The target was the TY-Chap central domain-containing protein from Cyanobacteriota.

Target sequence: MQFQTSAQEACYHKVALWMQELFGKFPCARQDIPGLGLFMGSALVEVLILPWGEEDSVINTRAYVVTEAELTADLMRFLLEQNSNMIFGAFGIDGKGDILFEHSIVGSTCDKKELESSVNAVLEVSDEYDDQLVERWGGKRALDRICGNSN

Starting minibinder sequence: SSEAERLRARVPQLIARARELVERIGPNVVVRIDFRENPERGTFELDFGFVPEDRGRVTDLAVAAAVDLDSPEELREMVRFLEQLVTFFRRFVQ

Computed backbone of the complex, before any changes:
């Protein structure tokens, strides 16, 4: 694994230690960029450590919720309305139009409680909404697409 | 017998189940499950890797960890992880 900055590297090691303290020995590491993954129930939650200038980093916690949904005006309004009720994080779409939920915190100033709250928020919302969104709006749950399932 | 003894018996059963499920997943997903008991250290040792077909959303994930054979807490952590893997892999063979 390679880091772009010393701040990113310091944050990654701090976060990796905290994730182990919070979730045990089995958080997985991403092999391409600084990040960790958790298999939790029906969700795969990732914690990415992104560079932010030379002296800081961003901890971006995310989970894909639905892929291949048709992004109608009604769906997008629904997601925006749900976002107003979120304590942490928000729904978004990526460049492919897939629906994710994500939350970011500042790497240099966060503590373990902030990380835990961020991870739990993303886990709880992604797990709560994946079946509901697929039932109402179509598409596939994100986990069904990670391993190339048909449909 | 003790909780640790029960969990020690459970771990190899879950490993075998996970390996069986992986053989039934499609050829474009690569999973590595390297598991052994280390009597010199008194541990179960797991080296897990996962390469998903759709790398655009999730990429290669890996973990290597050991759990103390006499620690129910650590054995429960490994069992929980393996149960999550079995649940995850079953979705792709159904």
């Amino acid at each position: 694994m390679q880091f772009q900055t010393s701040a990113q590297e310091a944050c990654y090691h701090k976060v990796a230690l905290w994730m182990q303290e919070l979730f045990g020995k089995f958080p997985c590491a991403r092999q391409d960029i600084p990040g960790l993954g958790l298999f939790m129930g029906s969700a795969l939650v990732e914690v990415l450590i992104l560079p932010w200038g030379e002296e800081d980093s961003v901890i971006n916690t995310r989970a894909y919720v639905v892929t291949e949904a048709e992004l109608t005006a009604d769906l997008m309004r629904f997601l925006l309305e749900q976002n107003s009720n979120m304590i942490f994080g928000a729904f978004g779409i990526d460049g492919k139009g897939d629906i994710l939920f994500e939350h970011s915190i500042v790497g240099s100033t966060c503590d373990k409680k902030e990380l835990e709250s961020s991870v739990n928020a993303v886990l709880e919302v992604s797990d709560e909404y994946d079946d509901q969104l697929v039932e109402r709006w179509g598409g596939k749950r994100a986990l069904d697409r990670i391993c190339g399932n048909s449909n | 017998s003790s909780e640790a003894e029960r969990l020690r018996a459970r771990v190899p059963q879950l490993i075998a189940r996970a390996r069986e499920l992986v053989e039934r997943i499609g050829p474009n997903v690569v999973v590595r499950i390297d598991f052994r008991e280390n009597p010199e250290r008194g541990t179960f040792e797991l080296d897990f890797g996962f390469v998903p077909e759709d790398r655009g959303r999730v990429t290669d994930l890996a973990v290597a960890a050991a759990v103390d054979l006499d620690s129910p807490e650590e054995l429960r952590e490994m069992v929980r992880f393996l149960e999550q893997l079995v649940t995850f892999f079953r979705r792709f063979v159904q």

All structures and binding outcomes were computational predictions, not experimental measurements.

## Variant 1: L61V and A62L

In strand 3 of the starting binder, the first baseline, L61 lay against target C28, R30, G37, F39 and L44. Its neighbor A62 formed a backbone hydrogen bond with target A29 and touched Q31. The L61V/A62L variant showed greatly reduced predicted binding and was dropped. No reliable complex could be modelled. Valine may have underfilled the hydrophobic site, or the new leucine may have disturbed strand pairing; the effects could not be separated.

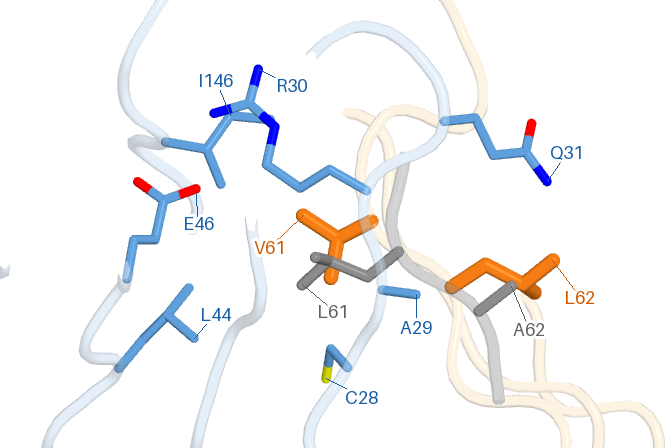
L61V and A62L near target C28, A29, R30, Q31 and L44, with old side chains gray, new ones orange and target residues blue. The close-ups each come from a single predicted structure, whose polar contacts are dashed; the description keeps to bonds found in a majority of the models.

## Variant 2: E74L

Binder E74, in helix 2, formed a salt bridge with target K25. Against E74L, the baseline was predicted to be much the better binder, and it was retained. The variant could not be placed confidently on the target. Leucine has no charge to pair with lysine, which probably contributed to the loss.

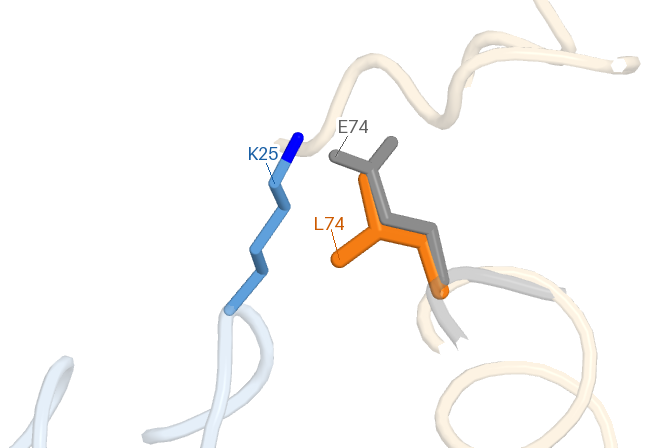
E74L beside target K25, with the variant superimposed on the baseline complex.

## Variant 3: L61D

L61D replaced the strand 3 leucine that rested among target C28, R30, G37, F39 and L44. Incorporating it sharply reduced computed affinity, and it was rejected. No dependable binding arrangement emerged. Burying a carboxylate on this largely nonpolar surface would likely be costly.

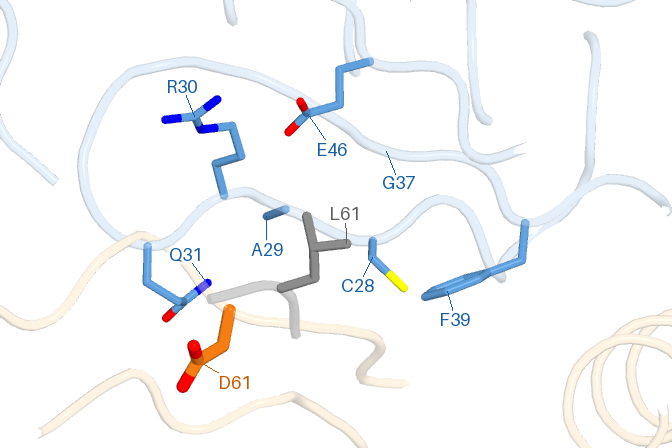
L61D superimposed on the baseline complex, near target C28, R30, G37, F39 and E46.

## Variant 4: M78Y

Binder M78, in helix 2, leaned against target F26. The predicted effect of M78Y on affinity was detrimental, so methionine stayed. Tyrosine still touched F26, and binder F88 gained contact with target L44, but binder E77 lost its hydrogen bond to the target K25 backbone. The rigid ring may have fitted less easily than flexible methionine.

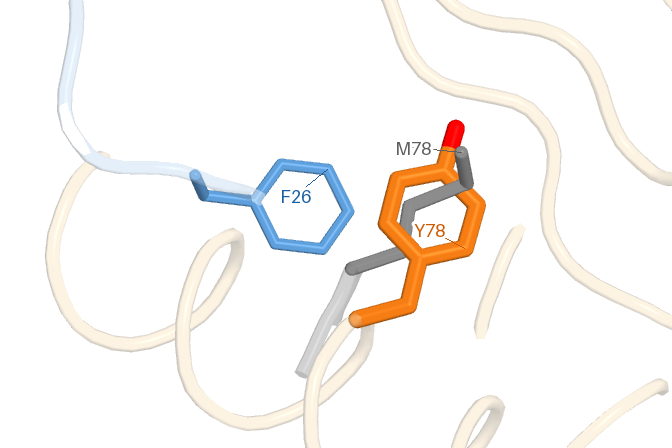
M78Y beside target F26.

## Variant 5: F48L

Binder F48 projected from strand 2 toward target C28 and F39. F48L was predicted to bind far more loosely than the baseline and was discarded. Leucine made no consistent target contact. Although binder F92 gained target R141, binder F50 lost target C147, binder V58 lost target L44, and binder E53 lost its backbone hydrogen bond with target I146. The aromatic ring apparently supplied reach that also supported the surrounding interface.

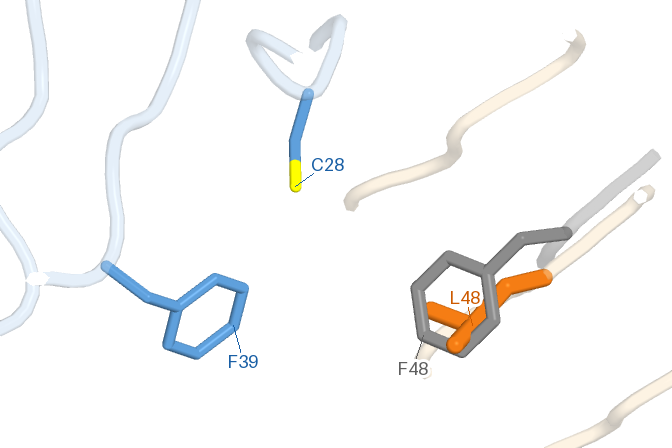
F48L with target C28 and F39.

## Variant 6: Q84S

In helix 2, binder Q84 touched target M40 and hydrogen-bonded to the backbone of target G41. The Q84S variant showed greatly improved predicted binding and became the baseline. Serine kept both interactions and added target F39. Binder F81 also reached F39, while binder T87 met target S42. The shorter side chain probably let the helix settle closer without sacrificing the hydrogen bond.

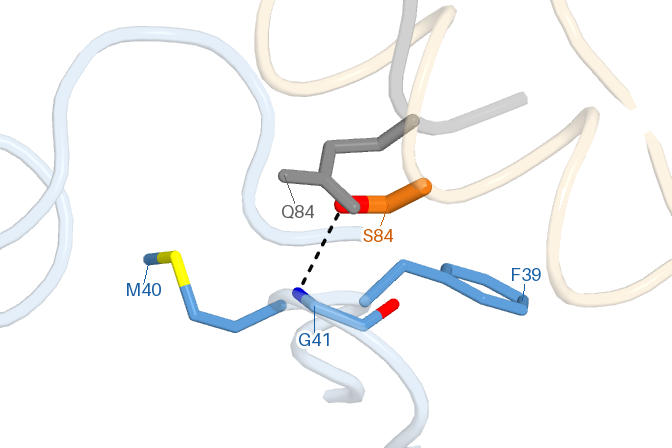
Q84S with target F39, M40 and G41.

## Variant 7: N28S and F92L

Binder loop residue N28 grazed target C147 and N151, while F92 in helix 2 contacted target L143, D144 and C147. With N28S and F92L, the baseline was roughly matched in predicted binding, and neither was kept. Serine had no persistent target contact, leucine touched target I146, and binder T59 lost target D32. One hydrophobic contact may have substituted for others.

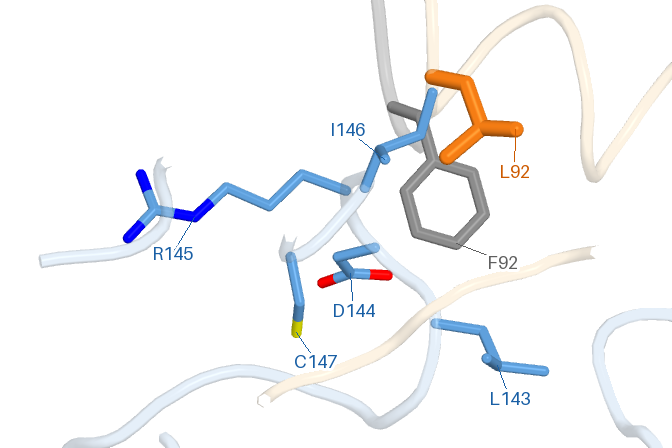
F92L near target L143, D144, I146 and C147.

## Variant 8: R80V

Binder R80, in helix 2, rested against target M40. Incorporating R80V left computed affinity essentially unaltered, so arginine remained. Valine did not engage the target steadily, while binder T87 gained contact with target G41. The arginine's contact therefore seemed dispensable.

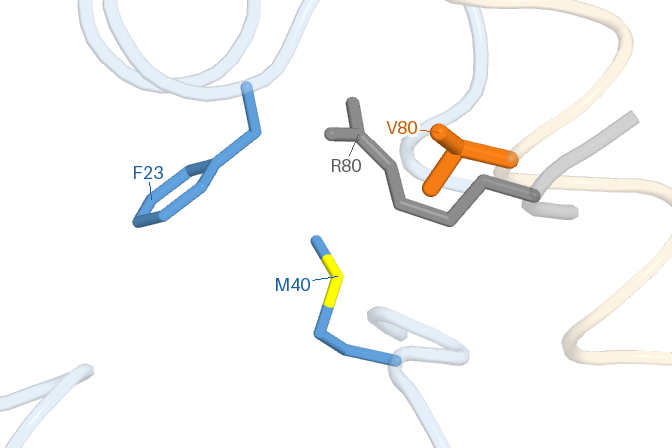
R80V with target F23 and M40.

## Variant 9: P52L and F88I

Binder P52, in strand 2, only brushed target I146, and F88 in helix 2 contacted target F39, L143 and I146. The predicted effect of P52L with F88I was beneficial, and both joined Q84S in the baseline. L52 now lay against target I146, and I88 against target F39, S42 and L143.

Binder R55 gained contact with target K96 and a salt bridge to target D98, although binder D54 also approached that like-charged aspartate. Binder T59 and F92 lost target D32 and D144, respectively. Better hydrophobic fit and the new salt bridge may explain the gain, but neither mutation could be credited alone.

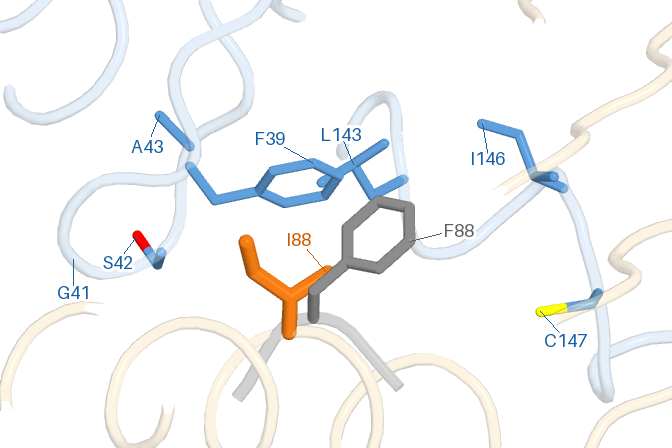
F88I near target F39, S42, L143 and I146.

## Variant 10: M78L and R80K

In helix 2, binder M78 touched target F26, and binder R80 touched target M40. The M78L/R80K variant was predicted to be on par with the baseline and was not adopted. Both contacts survived, binder A65 reached target K25, and binder R91 formed a salt bridge with target D131. These conservative replacements probably did the same work as the originals.

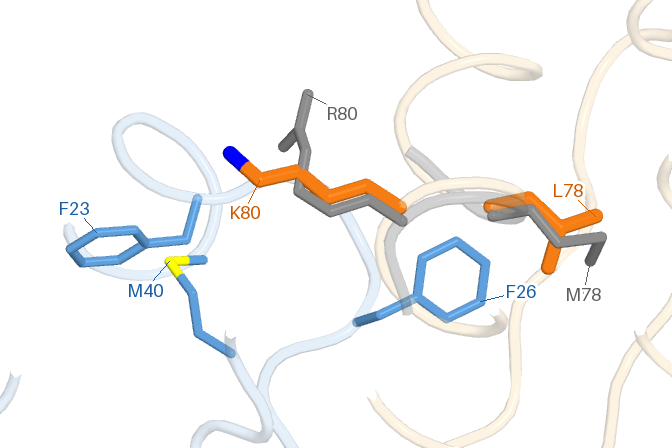
M78L and R80K with target F23, F26 and M40.

## Variant 11: F92Y

Binder F92, in helix 2, now contacted target L143 and C147. The F92Y variant showed essentially unchanged predicted binding and was set aside. Tyrosine kept those partners and added target R141 and D144, while binder R91 paired with target D131. The extra contacts brought no evident advantage, perhaps because polar groups must shed water to form them.

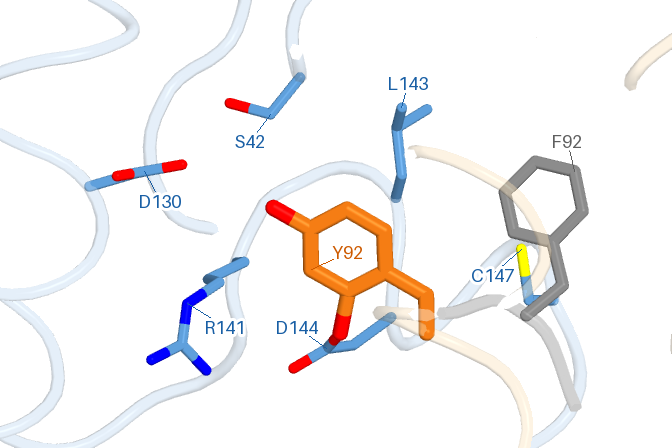
F92Y near target R141, L143, D144 and C147.

## Variant 12: L52W and I88L

Binder L52, in strand 2, touched target I146, while I88 in helix 2 touched target F39, S42 and L143. With L52W and I88L, the baseline was about equalled in modelled binding and stayed in place. Tryptophan contacted target L143 instead, leucine kept F39 and L143 but lost S42, and binder F81 gained target C28. This region appeared to accept different hydrophobic shapes.

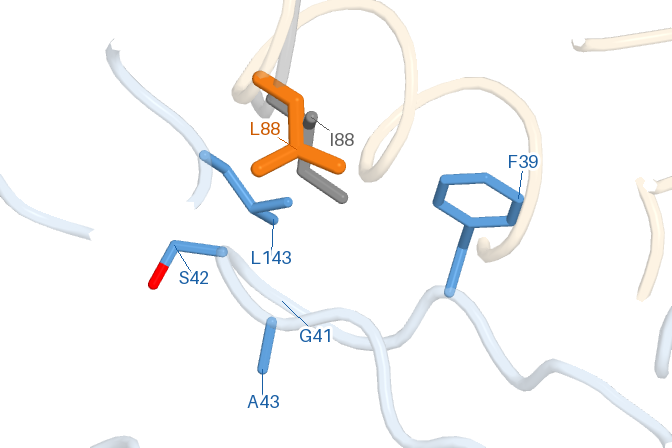
I88L near target F39, S42 and L143.

## Variant 13: R57F and I88Y

Binder R57, in strand 3, lay against target Y64, hydrogen-bonded to it and formed a salt bridge with target D94. Binder I88 contacted target F39, S42 and L143. Incorporating R57F and I88Y did not appreciably alter predicted affinity, and neither was carried forward.

Phenylalanine touched target K96 instead, and tyrosine spread across target F39, A43, L44 and L143. Binder F81 gained target C28, but binder L46, E77 and R80 lost target F26, G24 and M40, respectively. The positive charges of binder R55 and target K96 also drew close. Gains and losses may have cancelled.

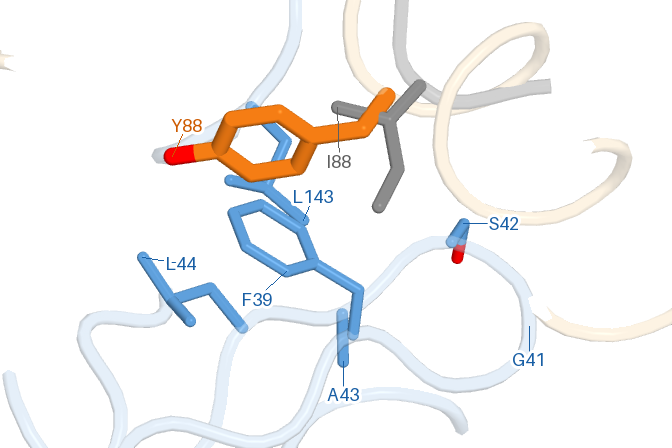
I88Y near target F39, A43, L44 and L143.

## Variant 14: I25F

Binder I25 sat in a loop without consistent target contact. I25F had no appreciable predicted effect on affinity and was not kept. The ring only skimmed target C147, probably too lightly to matter.

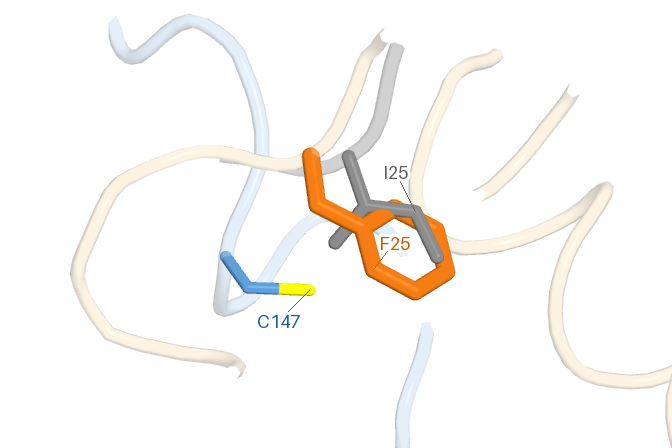
I25F beside target C147.

## Variant 15: F92L

F92L, now made alone, replaced the helix 2 ring that contacted target L143 and C147. The variant was expected to bind about as tightly as the baseline, which was retained. Leucine touched target L143 and I146, suggesting that this hydrophobic patch did not require an aromatic partner.

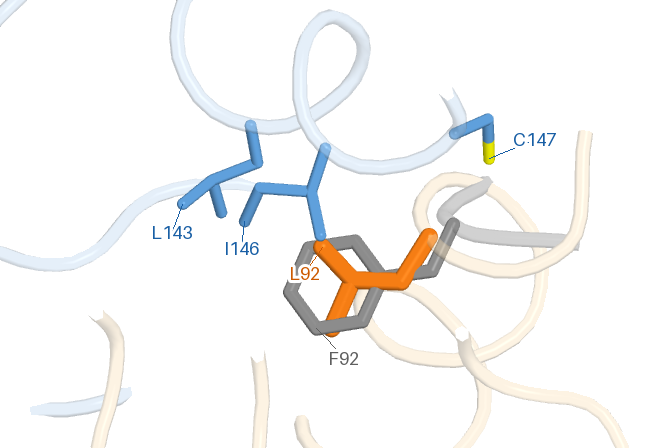
F92L with target L143, I146 and C147.

## Variant 16: F48Y

Binder F48, in strand 2, still lay against target C28 and F39. The F48Y variant showed about the same predicted binding, so phenylalanine stayed. Tyrosine preserved both contacts. Binder F50 gained target L44, binder I88 gained target A43, and binder R91 paired with target D131, while binder R80 lost target M40. Together with F48L, this suggested that the ring mattered and an added hydroxyl was tolerated.

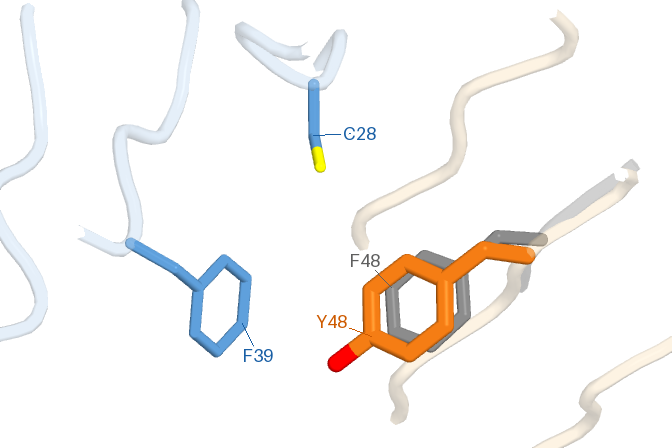
F48Y with target C28 and F39.

## The resulting design

The best design was variant 9, which carried P52L, Q84S and F88I and was predicted to bind far better than the starting minibinder.

Final sequence: SSEAERLRARVPQLIARARELVERIGPNVVVRIDFRENPERGTFELDFGFVLEDRGRVTDLAVAAAVDLDSPEELREMVRFLESLVTIFRRFVQ

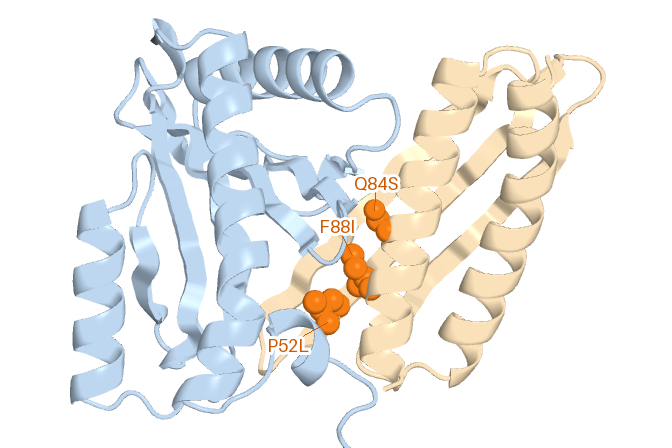
The final complex, with the target pale blue, the binder pale orange and the side chains of P52L, Q84S and F88I as orange spheres.

## What the predictions favored

The predictions favored a binder whose strand 3 paired with the backbone of target A29 and Q31, with nonpolar side chains covering target F26, C28 and F39. The clearest preferences in the binder were leucine at 61, phenylalanine or tyrosine at 48, glutamate at 74 opposite target K25, and a small hydrogen-bonding serine at 84 beside target G41. Methionine or leucine suited position 78 against target F26.

Leucine at binder position 52 and isoleucine at 88 were favored as a pair near target I146 and L143, although other hydrophobic combinations did about as well. Binder positions 25, 80 and 92 tolerated the replacements tried, and extra contacts alone did not ensure higher predicted affinity. The models argued against aspartate at 61, the L61V/A62L combination, shrinking the ring at 48 to leucine, trading the charge at 74 for leucine, and tyrosine at 78.